# Designing a minibinder against a halobacterial DUF309 protein

The target is a DUF309 domain-containing protein from Halobacteria. Its site is mostly helical, with a patch of nonpolar and aromatic side chains bordered by acidic residues and loops.

Target sequence: MDSNSTVDDEHGQTERESELAEDFGAHLRAGAAIYNAGEFHAAHDAWESVWLDLKDGPDRELLNGLIQFTAAVYHADQRNWAGTTGLARSGQEYLSGLGSTHRAVSLDPLRGYLTALERDPARIEREPPVGIVVAGERVRLGELPFGAIAIAARVLTEEHGGDRALIDRAIEYGRADLEAGQATSPFVTLLVDIFRSDGVERDTARQRLSDHVRRRTTQESDVKGLFE

Starting design, a helical minibinder of 87 residues: GDDEIAMLEFLVGHMKRSVARIRAAVRDPALRAELERLARRVDAIEERVEAAKRGTPTDDDYEATFAESYDVLARLKELGRRVYAQQ

The predicted pose of the binder on its target:
Amino acid sequence: MDSNSTVDDEHGQTERESELAEDFGAHLRAGAAIYNAGEFHAAHDAWESVWLDLKDGPDRELLNGLIQFTAAVYHADQRNWAGTTGLARSGQEYLSGLGSTHRAVSLDPLRGYLTALERDPARIEREPPVGIVVAGERVRLGELPFGAIAIAARVLTEEHGGDRALIDRAIEYGRADLEAGQATSPFVTLLVDIFRSDGVERDTARQRLSDHVRRRTTQESDVKGLFE
Amino acid sequence: GDDEIAMLEFLVGHMKRSVARIRAAVRDPALRAELERLARRVDAIEERVEAAKRGTPTDDDYEATFAESYDVLARLKELGRRVYAQQ
Repeated sequence: MDSNSTVDDEHGQTERESELAEDFGAHLRAGAAIYNAGEFHAAHDAWESVWLDLKDGPDRELLNGLIQFTAAVYHADQRNWAGTTGLARSGQEYLSGLGSTHRAVSLDPLRGYLTALERDPARIEREPPVGIVVAGERVRLGELPFGAIAIAARVLTEEHGGDRALIDRAIEYGRADLEAGQATSPFVTLLVDIFRSDGVERDTARQRLSDHVRRRTTQESDVKGLFE
Repeated sequence: GDDEIAMLEFLVGHMKRSVARIRAAVRDPALRAELERLARRVDAIEERVEAAKRGTPTDDDYEATFAESYDVLARLKELGRRVYAQQ
């Protein structure tokens, strides 16, 4: 047997595993931040895109458990008591084989909430549901790495509607600003503002983002014209 | 059971919102036709979920409905990307 073939298979599998790990972390945090912001329905979309490509194992069980957890919370918020108790039970089952943490997600508070939600689905009407904690911190949209912000913005645009092209351009300009060494970017700030706001405030942030994108696009077009 | 039905209802809600948003944005007749084919698949999934509430679906029935749901969601995401890229 040629060791070159074995090495190629191992290298390709190891590189794929590394890429999935980095992609996994960004999607995990994006979904956690979306859920923590009160977007219980939207959160699953961030996790499902990775989950579908995972092999059986603890990472897949984590994402299944988180998906069931957020679906249980969503249905409780919608007063679907039977769905809530079913999903709370299945979420506990998916998480049962994992330790106190997995991928730095604190699981015991989620387990405790799922147990409580199974017994009393209406508890969500008396107090907010438990937040998702990663690496000891409640994950927030404004504190995400840029890759996770981009994932969250796309998910939330699909959930709530909006100009996907605007969001994609804002992501690209935000990325460019950060790669140029800027500590902040109005594109990143406004993306976060849109998804943490509602009503008139969201519309205002969306309009401000549109204005920034338009100005940046025009500015780049004018510079290109000068060098032609 | 109740958990599978609730999860499928959750996914149907996602699919319906995606269809509605792409429908509002699409201009290209070929992309609109593709969207309407996906919308019919969503309607069929919803009918399966409603039938499941009335019957006793097998584990294979649920598995098939979940697989169809995830395929439709993936295709809606790709279609949306293409629709918005044409603007």

All structures and changes in binding described here are computed predictions, not measurements.

At the start, binder helix 1 runs from target Ala82 and Leu87, past His41, to Glu159. Helix 3 meets target Asp45, Trp51 and Arg164, among others. Each step mutates the baseline, meaning the best design so far, and is compared with it. Mutated residues always belong to the binder.

## The ends of the interface and the middle of helix 1

Step 1 changes Asp3 to Phe and Ala6 to Lys. Asp3 lies against target Gly86 and Leu87, while Ala6 nestles among target His75, Gly83 and Leu87, with a backbone hydrogen bond to His75. Predicted affinity falls sharply. No reliable bound structure emerges. Lysine may be too long for the space around Ala6, though the phenylalanine could also be responsible.

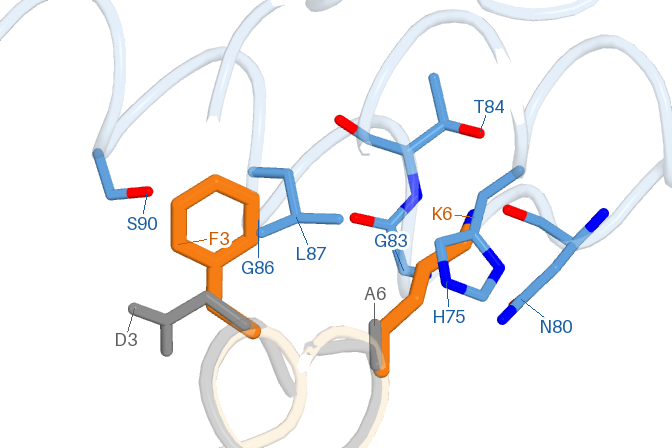
Asp3 to Phe and Ala6 to Lys, overlaid on the earlier pose near target His75 and Leu87, with old side chains gray, new ones orange and target residues blue. These views use one predicted model apiece and draw its polar contacts as dashes; the text counts only contacts that most of the models share.

Step 2 changes Tyr84 to Trp and Gln86 to Glu at the end of helix 3. Tyr84 rests on target Arg164, and Gln86 has no lasting contact. The modelled interaction stays about as strong, so the baseline is unchanged. Trp84 reaches target Asp163 as well as Arg164, but the wider coverage apparently adds little.

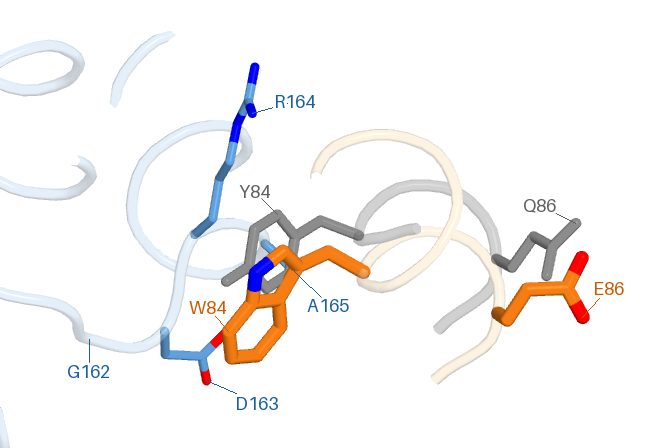
Tyr84 to Trp and Gln86 to Glu, with target Asp163 and Arg164.

Step 3 pairs Gly13 to Ala with Tyr84 to Trp. Gly13 only grazes target His41, and Tyr84 lies on target Arg164. The pair is predicted to improve binding and enters the baseline. Ala13 brushes target His41 and Tyr74, and Trp84 sits lightly by target Gly162 and Arg164. Since the tryptophan brought no evident gain in step 2, alanine is the likelier contributor, perhaps by steadying the helix, but it is not tested alone.

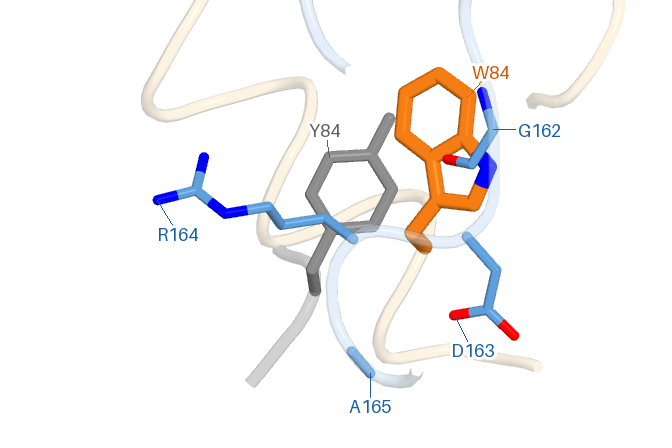
Tyr84 to Trp beside target Gly162, Asp163 and Arg164.

Step 4 changes Ala6 to Pro, against target His75, Gly83 and Leu87, and Trp84 to Arg, next to target Gly162. The modelled interaction gets much weaker, and the binder cannot be placed with confidence. Proline lacks the amide hydrogen a helix uses and may distort helix 1, while the arginine could be repelled by target Arg164.

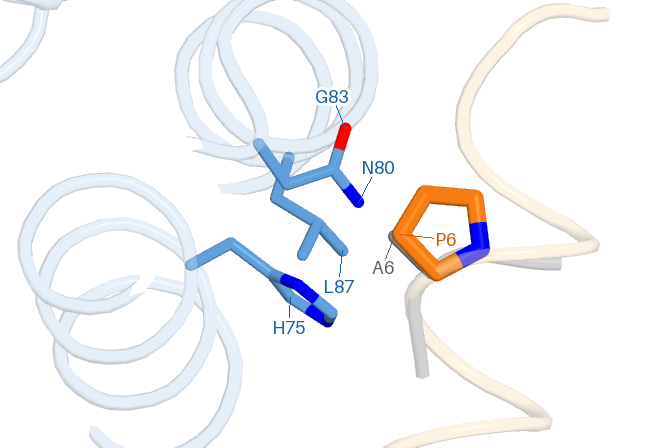
Ala6 to Pro among target His75, Gly83 and Leu87.

Step 5 changes His14 to Tyr and Ser18 to Thr. His14 contacts target His41, His44 and Asp45 and hydrogen-bonds to His44, whereas Ser18 has no steady partner. Predicted affinity rises greatly, and both mutations are carried forward. Tyr14 lies against target His41, Asp45 and Glu159 and hydrogen-bonds to both acids, while Thr18 stays unengaged. Binder Met7 also gains target Gln68 and Ala71, and binder Phe10 gains target Phe40. The larger ring may seat the whole helix better, although a contribution from the threonine cannot be excluded.

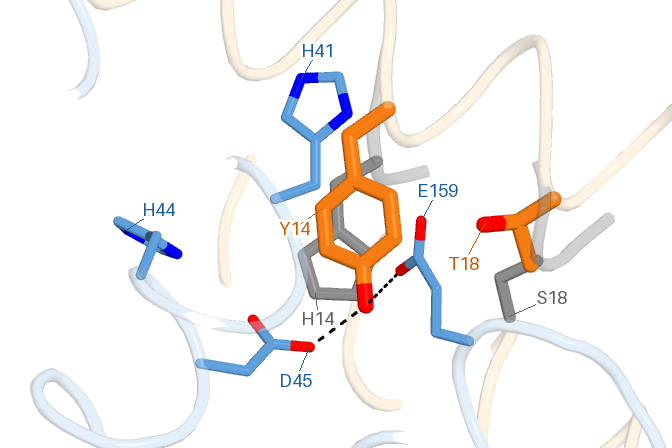
His14 to Tyr and Ser18 to Thr, with target His41, His44, Asp45 and Glu159.

## Around target Asp45

Step 6 changes Tyr14 to Lys and Trp84 to Gln, replacing the ring between target Asp45 and Glu159 and the ring on target Gly162. This is predicted to impair binding. Lys14 forms salt bridges with both acids, but Gln84 only skims the target and binder Phe10 loses target Phe40. The charge pairs may not repay the lost packing and the cost of stripping water from lysine.

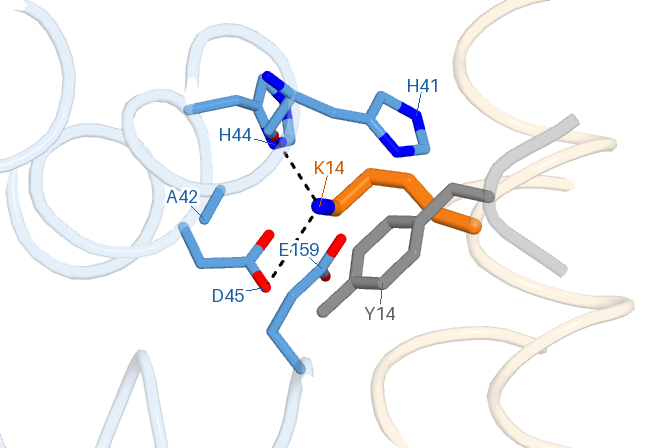
Tyr14 to Lys near target His41, Asp45 and Glu159.

Step 7 combines Tyr14 to Leu with Leu73 to Asn. Tyr14 hydrogen-bonds to target Glu159 and Asp45, and Leu73 just reaches the latter. Predicted affinity hardly moves, and neither mutation is kept. Leu14 still meets target His41 and Asp45, and Asn73 hydrogen-bonds to target Asp45 and Glu48. Binder Arg17 and Tyr70, however, lose their hydrogen bonds to target His41 and His44, respectively. Gains and losses may cancel.

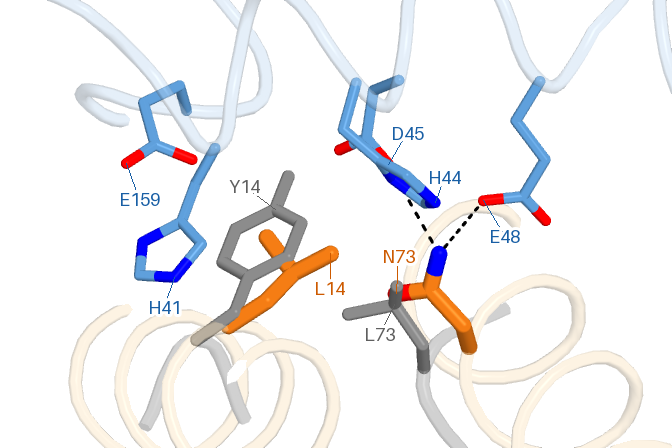
Tyr14 to Leu and Leu73 to Asn, with target His41, Asp45 and Glu48.

## The target's loops and nonpolar patch

Step 8 changes Glu9 to His and Trp84 to Arg. Both old residues meet target loops, Glu9 through a hydrogen bond to Asn80 and Trp84 by resting on Gly162. Predicted affinity drops steeply, leaving no dependable structure to inspect. Losing the Asn80 bond may matter, but Arg84 also appeared in step 4 and is just as suspect.

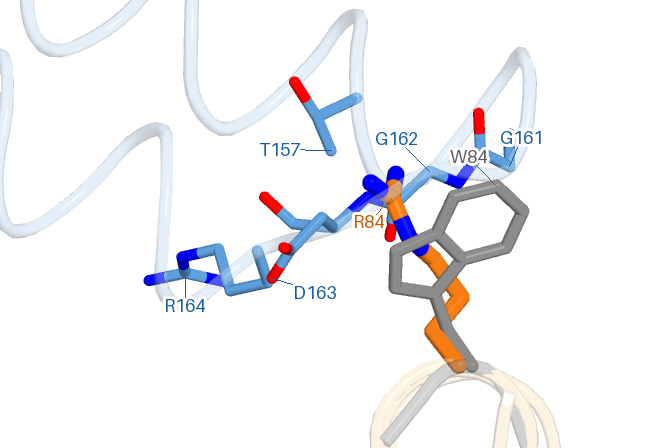
Trp84 to Arg, overlaid on the earlier pose near target Gly162 and Arg164.

Step 9 changes Met7 to Thr and Tyr70 to Met. Met7 spans target Ile67, Gln68, Ala71 and Leu87, while Tyr70 covers target His44, Glu48 and Trp51 and hydrogen-bonds to His44. The result is a far weaker modelled interaction with an uncertain binding position. Threonine is probably too short for its patch, and methionine offers neither tyrosine's ring nor its hydroxyl.

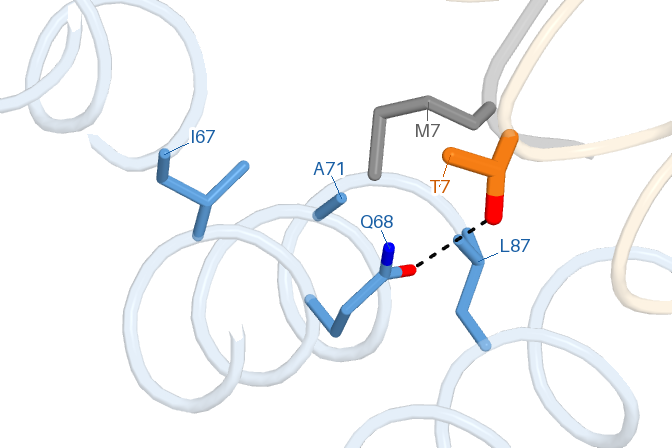
Met7 to Thr, with target Ile67, Gln68, Ala71 and Leu87.

Step 10 changes Asp3 to Leu, against target Gly86, Leu87 and Ser90, and Leu73 to Ile, at the edge of target Asp45. Together they are predicted to impair binding severely. Leu3 no longer meets Gly86, and Ile73 makes no lasting contact. Binder Met7 loses target Gln68, binder Tyr14 its hydrogen bond to target Glu159, and binder Arg17 its packing against target His41. Such scattered losses suggest that helix 1 shifts.

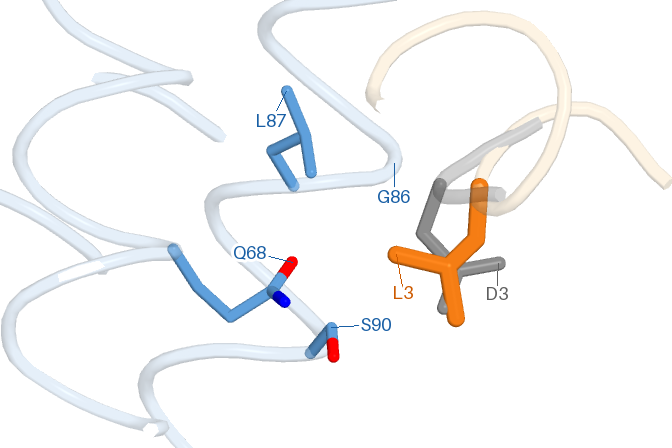
Asp3 to Leu beside target Gly86, Leu87 and Ser90.

## The surface around target His41 and Glu159

Step 11 changes Tyr14 to Met and Leu31 to Gln. Tyr14 touches target His41, Asp45 and Glu159, while Leu31, on helix 2, is outside the interface. Predicted affinity is about level, and the baseline stands. Met14 lies against target His41 and His44 without tyrosine's hydrogen bonds, which suggests that uncharged bulk supplies much of this position's value.

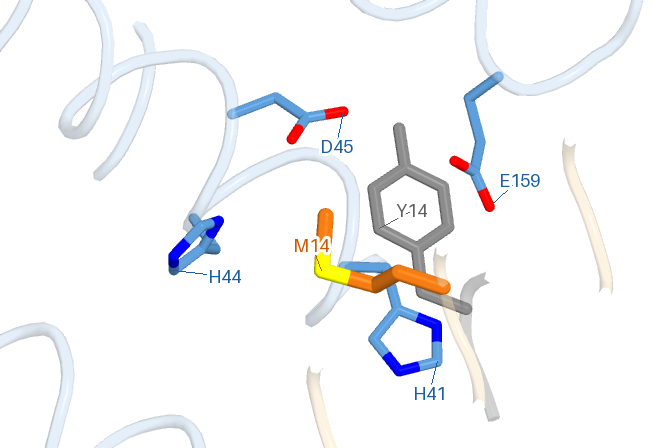
Tyr14 to Met, with target His41, His44, Asp45 and Glu159.

Step 12 changes Arg17 to His and Arg21 to Ser. Arg17 hydrogen-bonds to target His41 and forms a salt bridge with target Glu159, whose backbone accepts a hydrogen bond from Arg21. The modelled interaction weakens greatly, and no trustworthy complex results. Both replacements are shorter and largely uncharged, so they probably cannot hold this acidic edge.

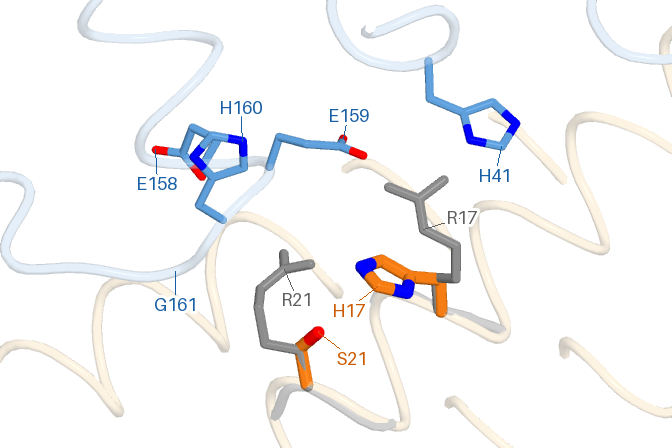
Arg17 to His and Arg21 to Ser, overlaid on the earlier pose near target His41 and Glu159.

Step 13 changes Phe10 to Met and Arg81 to Ile. Phe10 sits among target Phe40, His41, His44, Ala71 and Tyr74. Arg81 forms a salt bridge with target Glu158, though it also lies close to the positive target Arg164. Predicted affinity falls a long way, and the binder's placement becomes unclear. A flexible methionine may fill the aromatic pocket poorly, and removing the salt bridge may add to the loss.

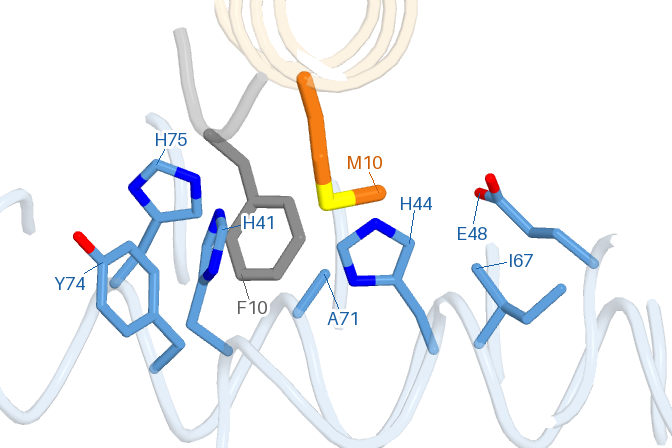
Phe10 to Met among target His41, His44, Ala71 and Tyr74.

Step 14 changes Glu9 to Arg, at the hydrogen bond to target Asn80, and Phe10 to Trp, in the pocket by target Ala71 and Tyr74. A large fall in predicted affinity follows, with no well-defined bound arrangement. Tryptophan may overfill the pocket, but its effect cannot be separated from the charge reversal next door.

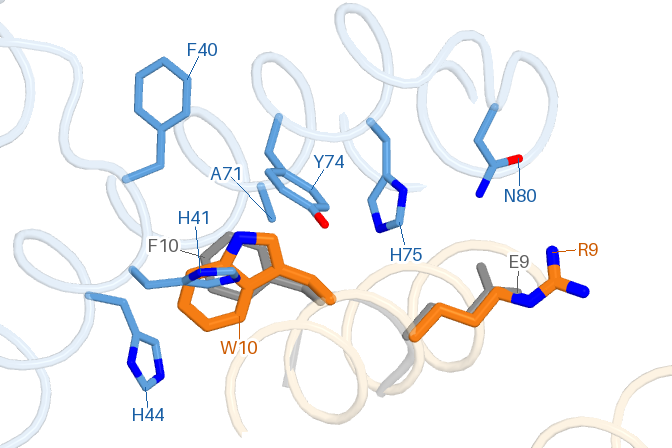
Phe10 to Trp and Glu9 to Arg, overlaid on the earlier pose with target Phe40, Tyr74 and Asn80.

Step 15 changes Tyr14 to Arg, between target Asp45 and Glu159, and Arg32 to Ala, at a helix 2 position with no steady target contact. The modelled interaction becomes far weaker. Arg14 forms salt bridges with target Asp45 and Glu48 but misses Glu159, and binder Phe10 loses both target Phe40 and its backbone hydrogen bond to target His41. The arginine may unseat Phe10, though Ala32 could also affect the binder's fold.

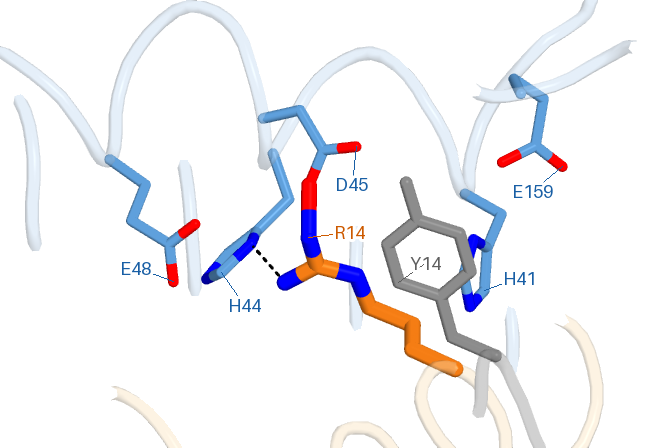
Tyr14 to Arg, with target His44, Asp45, Glu48 and Glu159.

Step 16 changes Glu9 to Tyr and Tyr14 to Asn. Glu9 hydrogen-bonds to target Asn80, and Tyr14 to target Asp45 and Glu159. The pair is predicted to impair binding greatly, and the new contacts are too uncertain to read. Asparagine may be too small and polar to replace the ring, or tyrosine may crowd the Asn80 loop.

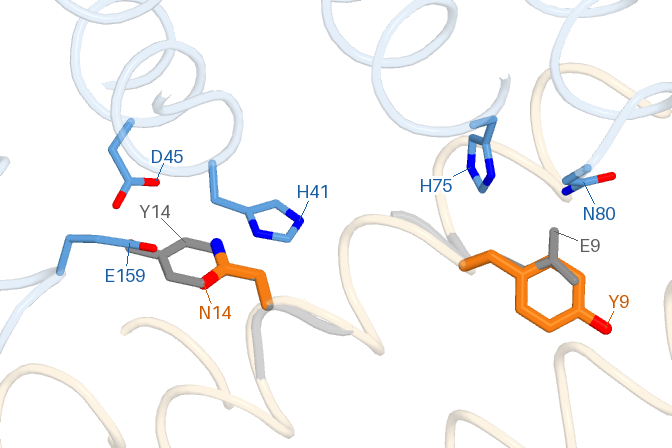
Tyr14 to Asn and Glu9 to Tyr, overlaid on the earlier pose with target Asp45, Asn80 and Glu159.

Step 17 changes Phe10 to Gln, in the pocket lined by target His41 and Tyr74, and Arg21 to His, at the backbone of target Glu159. Predicted affinity falls heavily, and the binder finds no convincing position. A polar amide probably suits the pocket poorly, and histidine may not reach the backbone as arginine does.

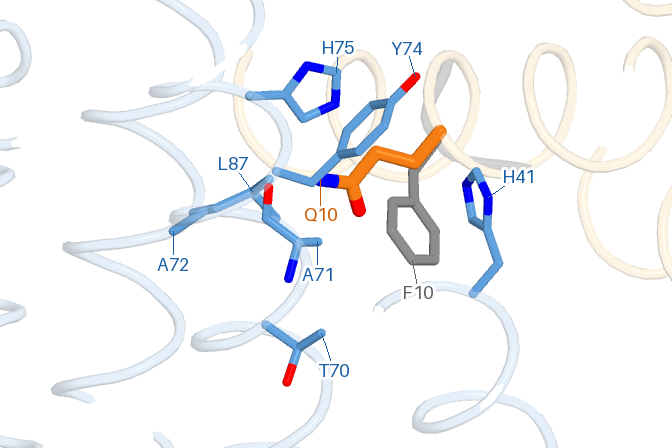
Phe10 to Gln among target His41, Ala71 and Tyr74.

Step 18 changes Ala13 to Asn and Tyr14 to Lys. Ala13 lightly touches target His41 and Tyr74, and Tyr14 links target Asp45 and Glu159. The modelled interaction gets weaker, even though Asn13 hydrogen-bonds to Tyr74 and Lys14 forms salt bridges with both acids. As in steps 6 and 15, binder Phe10 loses target Phe40, suggesting that a positive side chain at position 14 disturbs the neighbouring pocket.

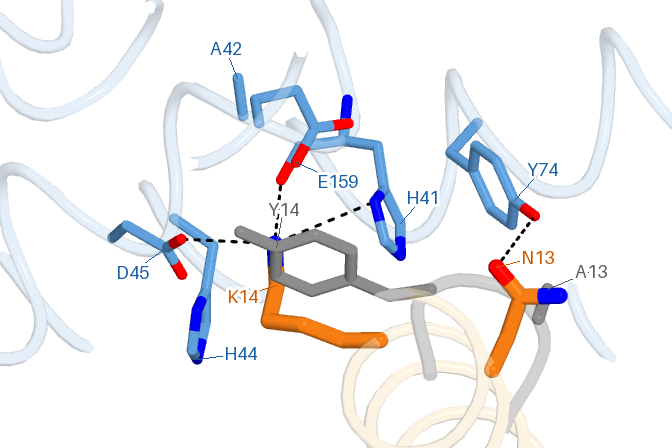
Tyr14 to Lys and Ala13 to Asn, with target Asp45, Tyr74 and Glu159.

## The whole interface

The best design is the one from step 5, with predicted binding far stronger than at the start and a confidently modelled interface. It carries Gly13 to Ala, His14 to Tyr, Ser18 to Thr and Tyr84 to Trp.

Final sequence: GDDEIAMLEFLVAYMKRTVARIRAAVRDPALRAELERLARRVDAIEERVEAAKRGTPTDDDYEATFAESYDVLARLKELGRRVWAQQ

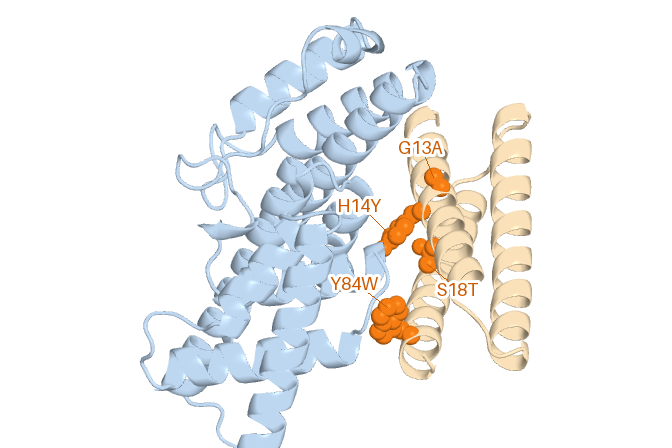
The final complex, with the target pale blue, the binder pale orange and side chains that differ from the start as orange spheres.

Because the mutations come in pairs, preferences at single positions are inferences. On binder helix 1, the predictions favor a small Ala6 against target His75, a long nonpolar Met7 by target Ile67, and Phe10 in the aromatic pocket. Position 14 appears to suit a sizeable uncharged side chain: tyrosine is retained, and variants with leucine or methionine do about as well. Alanine seems preferable to glycine at position 13.

Around this core, the predictions favor keeping binder Asp3 by target Gly86, Glu9 by target Asn80, and the long, positive Arg17 and Arg21 at target Glu159. Helix 3 supports them with Tyr70 on target His44 and Trp51, Arg81 at target Glu158, an aromatic residue at position 84, and an untested salt bridge from Lys77 to target Asp45.

The predictions disfavor variants with lysine or proline at position 6, a replacement for Phe10, or lysine, arginine or asparagine at position 14. Although the nearby target surface is acidic, new salt bridges are best avoided when they cost the packing around binder Phe10.